# Substitutions in a minibinder against a CoA-binding domain-containing protein

The target is a bacterial CoA-binding domain-containing protein.

Target sequence: MKTTSRAAVEDFLAQRVLAVAGVSKNKKKFGNTIFRELREKGYRLFPVNPNAAEIDGEKCFSSLKELPEEVGGVIIVTPPAETAKVVKDAADAGIRRVWLQQGAETGEAISLGREKGLSVVHGECILMFAEPAAFPHKAHRWIWGLLGKLPR

Starting binder: DLLLALQINQIINLAKLRILREAMRILERFIRAAARAMEEARRGGNRRAYDRASSLEAQLEYIYRSIRREYRDYREEYRENQRAMRRAIAALA

This is the structural model for those sequences.
Amino acid sequence: MKTTSRAAVEDFLAQRVLAVAGVSKNKKKFGNTIFRELREKGYRLFPVNPNAAEIDGEKCFSSLKELPEEVGGVIIVTPPAETAKVVKDAADAGIRRVWLQQGAETGEAISLGREKGLSVVHGECILMFAEPAAFPHKAHRWIWGLLGKLPR
Amino acid sequence: DLLLALQINQIINLAKLRILREAMRILERFIRAAARAMEEARRGGNRRAYDRASSLEAQLEYIYRSIRREYRDYREEYRENQRAMRRAIAALA
């Protein structure tokens, strides 16, 4: 199993203004968890879903092209079949960094991001790395360390 | 040599499988506890406690699925290596 470079992880997380694609009106979706947790850590986040006007009391944007300011990256937490399209949309919007949340990535989406010259983080859960990491994600990170799966 | 390398890999894979199985067992306990906290909050009308417990339950479930996937992958590798070891032993006859 391939590991993402530590430098790419750190570079992405240094971006304090981000978009999240894969949020939903269904509060139980993990994209919504990421949105809430990162907002609490001080990130400025723009939720993107063409089918929602509002997420968690915040204005939700219909596309990456309609964001009110430039973002440093987009976190993609969509069903795998949709991920490549979101990567393409990010490139078209001039966004240079994508994080394909663990479980959302496909070979197609990864290859497309690289072909478009984007920084691609994949196969990682962002909540393991966004400091301060909460308990369940610290434990997850520790287990991955034991297995040799953390980015170098 | 091939047989020794496979034996070492099997020891490592068994250790990884044990770690992942224990992690899954512990996570199942925490998931059940989060579900109980959600139900208690619902009965008590405590929306803030409910939302917090629900978020934690979702995070634990996500991690559980991640660990279960890795367990399945290492179990497959273990089985493949067992077959390779049987072939290597048979070749020595």

All structures and binding effects described here are computed predictions, not measurements.

## Round 1: K16R

K16, on the binder's first helix, rests against target L147. What does arginine do here?

It ranks about the same, so the starting design remains the reference. R16 touches the same leucine, and the two long, positive side chains seem interchangeable here.

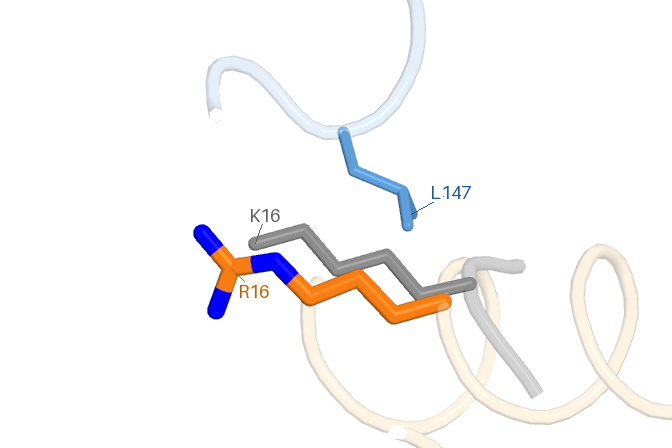
K16R beside target L147, with the old side chain gray, the new one orange and the target blue. Throughout, dashed lines are the polar contacts of just the one model drawn; the text goes by what most predictions agree on, which may be fewer bonds.

## Round 2: E70A

On the binder's second helix, E70 touches target W144 and forms a salt bridge with target K149. How does alanine compare?

E70A ranks better and becomes the reference. A70 loses the salt bridge but still meets the tryptophan, whose ring may prefer a small nonpolar neighbor to a carboxylate.

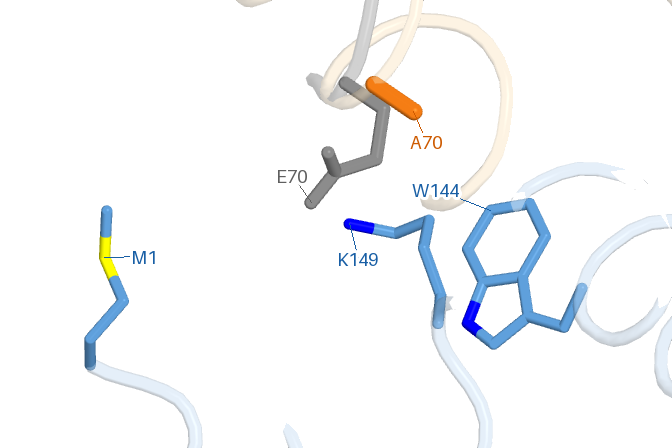
E70A with target W144 and K149.

## Round 3: I63M

Binder I63 sits against target P136, H137 and H140. What happens with an unbranched methionine?

The design scores below the reference. M63 trades target H137 for A139, while binder L60 and Y62 gain packing against target P136 and Q102, respectively. Methionine's flexibility may cost something in this particular design, but the contacts offer no clear explanation.

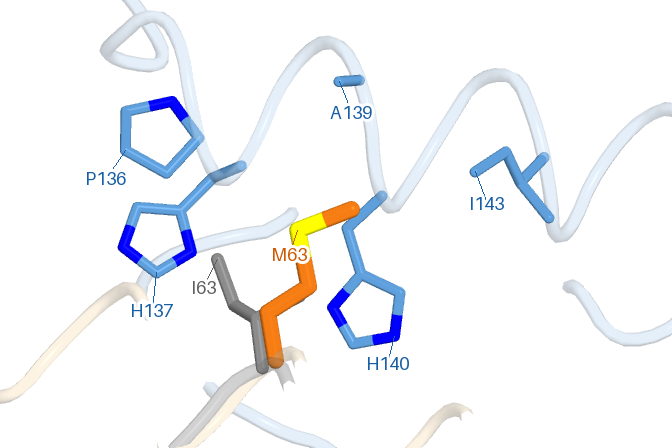
I63M among target P136, H137, A139 and H140.

## Round 4: Y62H

Binder Y62 touches target F30 and C125 and hydrogen-bonds to target Q101 and Q102. How does a smaller ring fare?

Histidine is predicted to be tolerated, and the reference stays. H62 keeps both packing partners without the hydrogen bonds, suggesting that the ring matters more than those bonds.

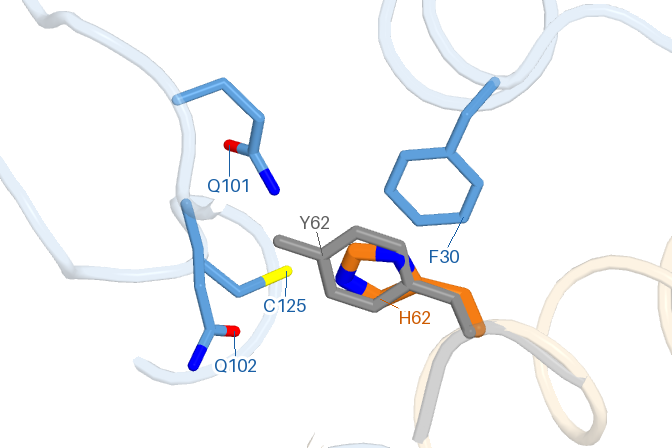
Y62H with target F30, Q101, Q102 and C125.

## Round 5: A58W, Q59K, L60W

Binder A58 grazes target K28, F30 and T33, and binder L60 grazes target P136. Between them, Q59 touches target T33 and hydrogen-bonds to target E37 and H137. What follows from two tryptophans and a lysine?

The variant ranks far worse and is dropped. It cannot be placed on the target reliably. Crowding by the large rings is plausible, but no substitution can be blamed individually.

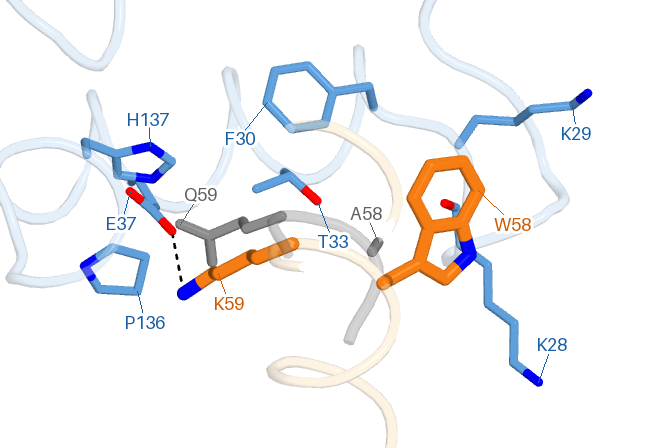
Q59K and A58W with target K28, F30, T33, E37 and H137.

## Round 6: Y50F, L56V, R69F

Binder Y50, L56 and R69 only brush target K28, P136 and Q102, respectively. What is the effect of replacing all three?

Together they are predicted to be damaging and are not kept. None of the new residues holds a lasting target contact. Light contacts may add up, or the binder's own helix may be affected.

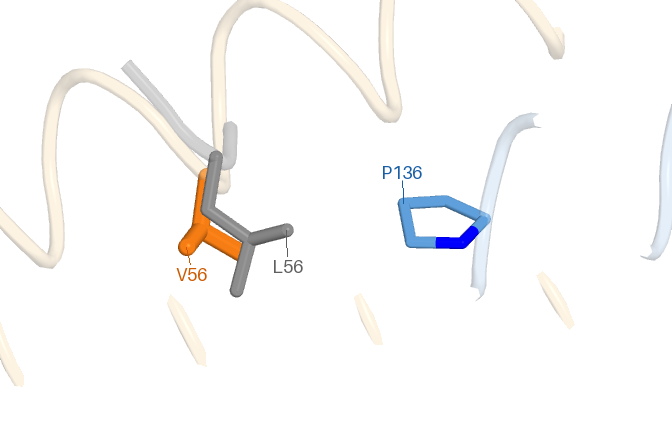
L56V near target P136.

## Round 7: A58T

Binder A58 lies just within reach of target K28, F30 and T33. How does threonine rank?

It scores above the reference and is carried forward. T58 only skims target K28 and T33, but binder L56 now meets target F135, and binder Q59 and L60 meet target P136. The benefit may come indirectly, from how the helix settles.

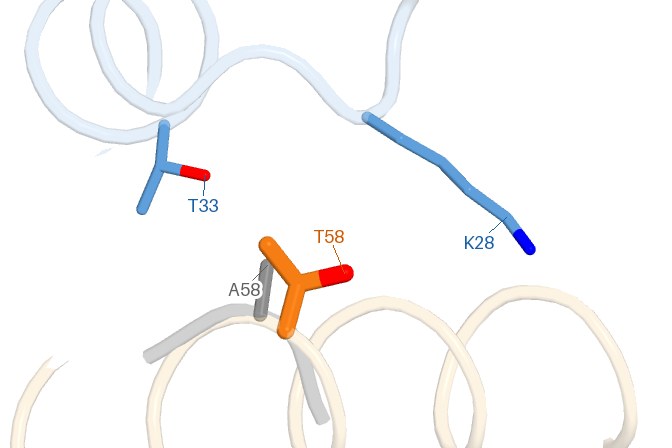
A58T with target K28 and T33.

## Round 8: S66N

Binder S66 hydrogen-bonds to target Q102 and H140. What does a larger polar residue do?

Asparagine ranks worse, so serine stays. N66 bonds to and presses against target Q102 but loses the histidine. Serine's short hydroxyl probably has the reach to bridge both.

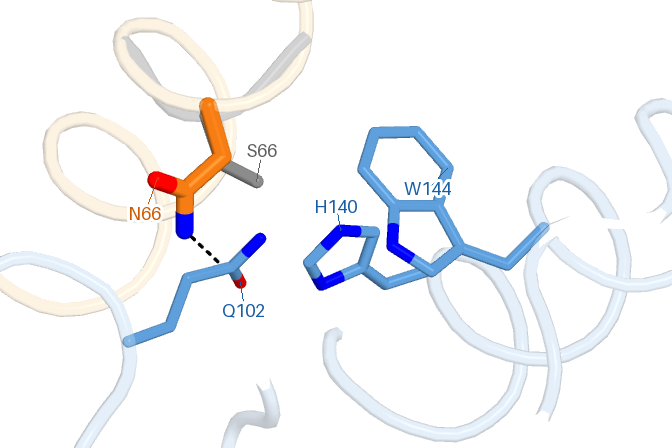
S66N with target Q102, H140 and W144.

## Round 9: I19T, I63D, S66A

Binder I19 brushes target L147, binder I63 lies against target P136, H137 and H140, and binder S66 bridges target Q102 and H140. How does this trio of substitutions fare?

It scores below the reference and is discarded. T19 has no stable contact and A66 only faint ones. D63 hydrogen-bonds to both target histidines but leaves the proline. Its new bonds may not repay burying a charge and losing serine's bridge, though the effects cannot be separated.

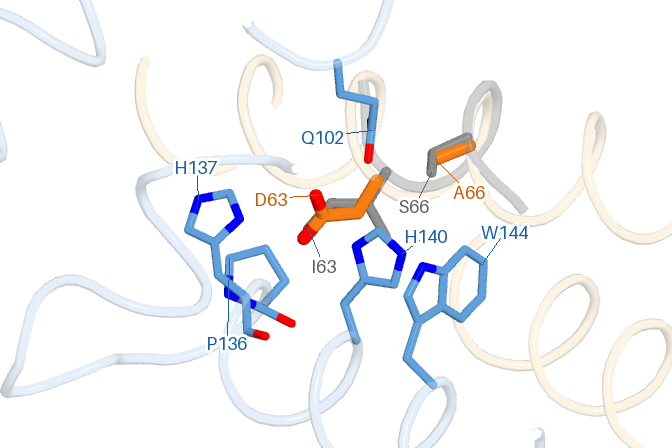
I63D and S66A with target Q102, P136, H137 and H140.

## Round 10: S54E

Binder S54 has a glancing contact with target K28. Does a negative charge here matter?

The ranking is essentially unchanged, and serine remains. E54 also only grazes the lysine, so the opposite charges apparently form no steady pair.

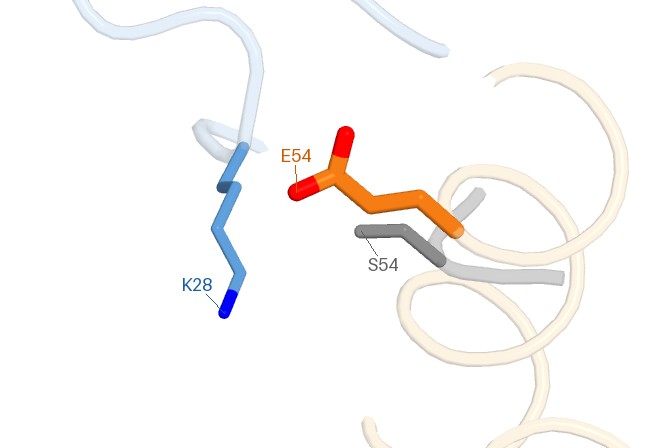
S54E near target K28.

## Round 11: Y62H, S66L, R69K

Binder Y62 engages target F30, C125, Q101 and Q102. Binder S66 bonds to target H140 and Q102, and binder R69 brushes the latter. What do histidine, leucine and lysine bring?

The combination is predicted to be damaging and is set aside. H62 retains only target F30, K69 makes no lasting contact, and L66 touches serine's partners without hydrogen bonds. Since Y62H alone is tolerated, the lost bridge is a likely contributor.

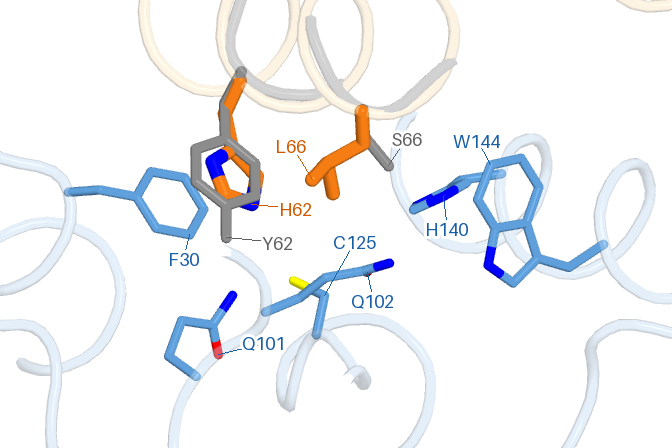
Y62H and S66L with target F30, Q102, C125 and H140.

## Round 12: I63M

Binder I63 still contacts target P136, H137 and H140. How does methionine fare with A58T present?

This time it scores level with the reference, which stands. M63 again swaps target H137 for A139, and binder L56 loses target P136. The contacts do not explain the difference from round 3.

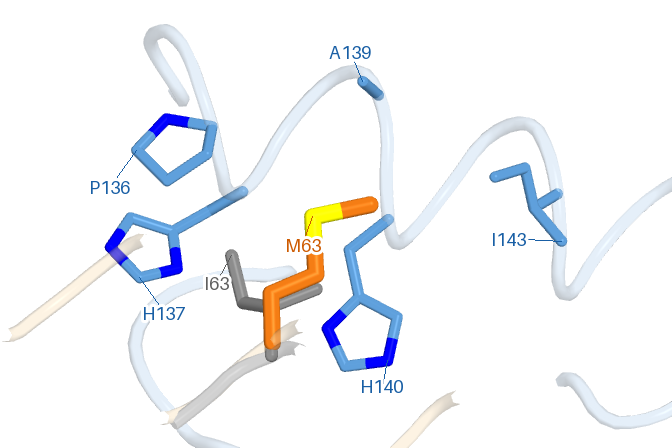
I63M beside target P136, H137, A139 and H140.

## Round 13: S66M

The hydroxyl of binder S66 links target Q102 and H140. What happens with a long nonpolar side chain?

S66M ranks far worse and is rejected. M66 touches target Q102 but makes neither hydrogen bond, and binder L56 and L60 lose target F135 and P136, respectively. Its bulk may shift the helix as well as break the bridge.

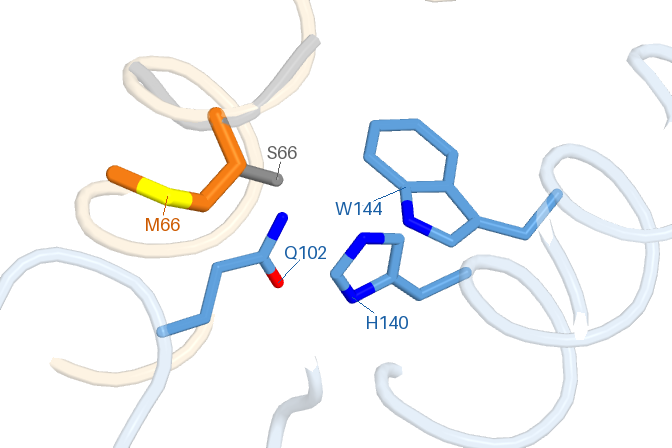
S66M with target Q102, H140 and W144.

## Round 14: K16R, L20A

Binder K16 and L20 both lean on target L147. What comes of lengthening one and shortening the other?

The pair is predicted to be advantageous and joins the reference. A20 hardly reaches target L147, while R16 adds a hydrogen bond to that leucine's backbone. Binder I19, A23 and R69 gain target L146, I143 and E105, respectively, although binder L60 loses target P136 and binder I63 loses target H137. K16R alone is neutral in round 1, so trimming L20 may let the first helix approach more closely, perhaps with arginine's help.

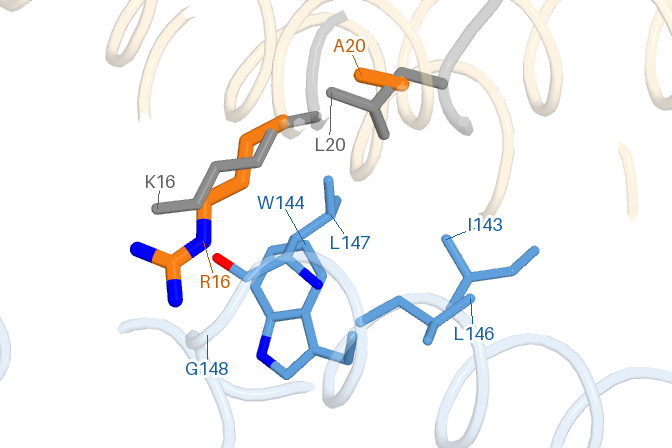
K16R and L20A with target I143, L146 and L147.

## Round 15: R69G

Binder R69 now forms a salt bridge with target E105. What does removing its side chain do?

Glycine is predicted to be tolerated, though it is not adopted. G69 has no steady contact, suggesting that the bridge, perhaps exposed to water, contributes little.

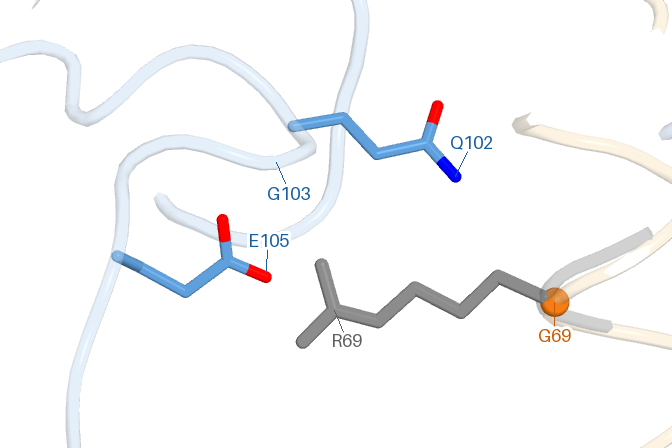
R69G with target Q102, G103 and E105.

## Round 16: Q59I, Y62H, Y74F

Binder Q59 touches target F30, T33 and P136 and hydrogen-bonds to target H137. Binder Y62 engages target F30, C125, Q101 and Q102. Binder Y74 lies against target L147 and K149, bonding to the leucine's backbone. How do these substitutions rank together?

They rank better and form the new reference. I59 rests on target T33 and H137, H62 touches target F30 and bonds to target Q101, and F74 keeps its packing without the hydrogen bond. Binder L56 loses its packing, and binder D73 its salt bridge to target K149. With Y62H neutral in round 4, the gain may come from burying fewer polar groups at 59 and 74, but neither is tested alone.

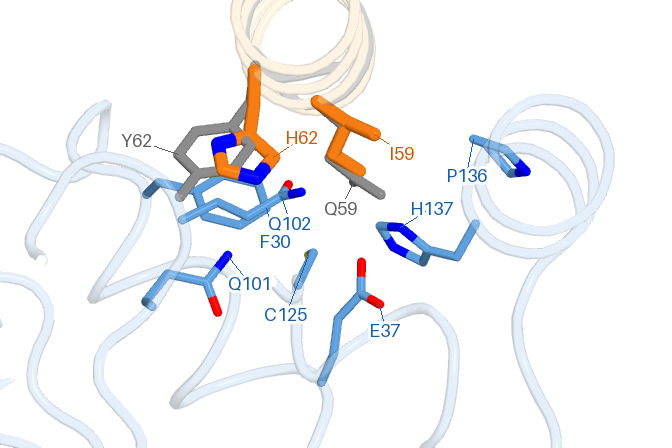
Q59I and Y62H with target F30, Q101, P136 and H137.

## Round 17: I63M

Binder I63 now rests on just target P136 and H140. How does methionine compare in this setting?

It ranks about the same, leaving the reference in place. M63 keeps both partners. Binder D73 regains its bridge to target K149 while binder I67 loses target W144, changes that may offset each other.

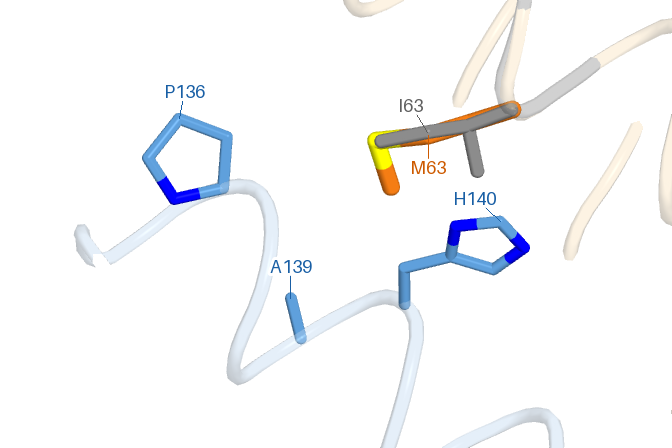
I63M with target P136, A139 and H140.

## Round 18: N13L, I63M

Binder N13 has no lasting target contact, while binder I63 touches target P136 and H140. What results from substituting both?

The variant scores on a par with the reference and is not kept. M63 holds the same partners, and binder I67 again loses target W144. L13 stays off the interface, which probably explains why it adds nothing.

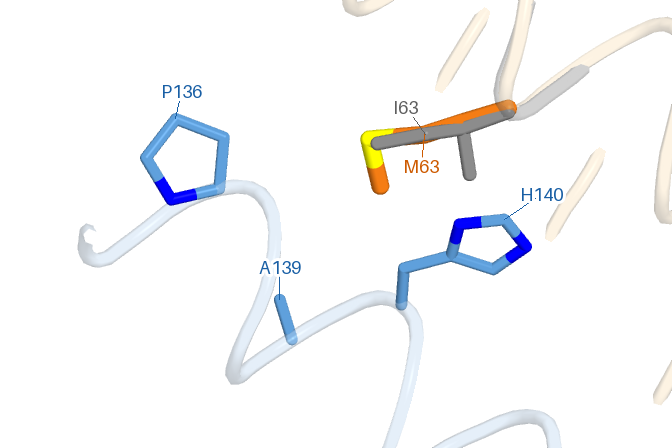
I63M near target P136, A139 and H140.

## What this target wants from a binder

The best design comes from round 16 and carries K16R, L20A, A58T, Q59I, Y62H, E70A and Y74F. It ranks far better than the start, and its interface is predicted with confidence.

Final binder: DLLLALQINQIINLARLRIAREAMRILERFIRAAARAMEEARRGGNRRAYDRASSLETILEHIYRSIRRAYRDFREEYRENQRAMRRAIAALA

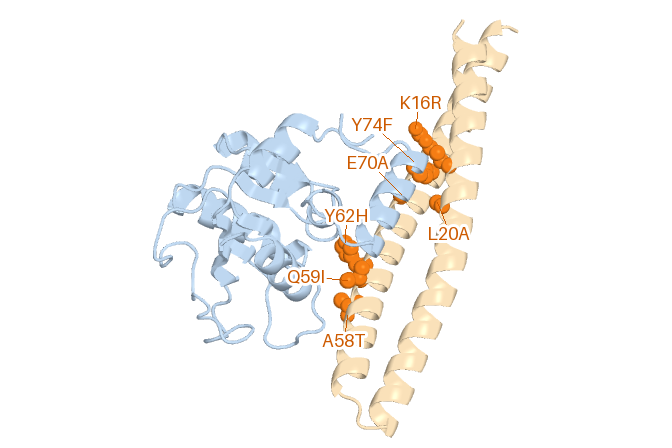
The final complex, with the target pale blue, the binder pale orange and side chains that differ from the start as orange spheres.

On the binder's second helix, the predictions favor serine at 66, bridging target Q102 and H140. Every variant that replaces it ranks worse. Around it they favor a ring at 62 against target F30, isoleucine at 63 against target P136 and H140 (methionine is at best neutral), and alanine at 70 beside target W144. Nonpolar I59 and F74 are favored as part of a group of substitutions. Threonine suits 58, and in the final model it joins binder S54 and E57 in polar contacts with target K28.

On the first helix, the predictions favor arginine at 16 paired with a small residue at 20, with binder I19 and A23 covering target I143, L146 and L147. They disfavor larger side chains at 66 and the combinations containing tryptophans at 58 and 60, aspartate at 63, or Y50F with L56V and R69F. Overall, close nonpolar fit and a well-placed hydroxyl appear to count for more than added salt bridges.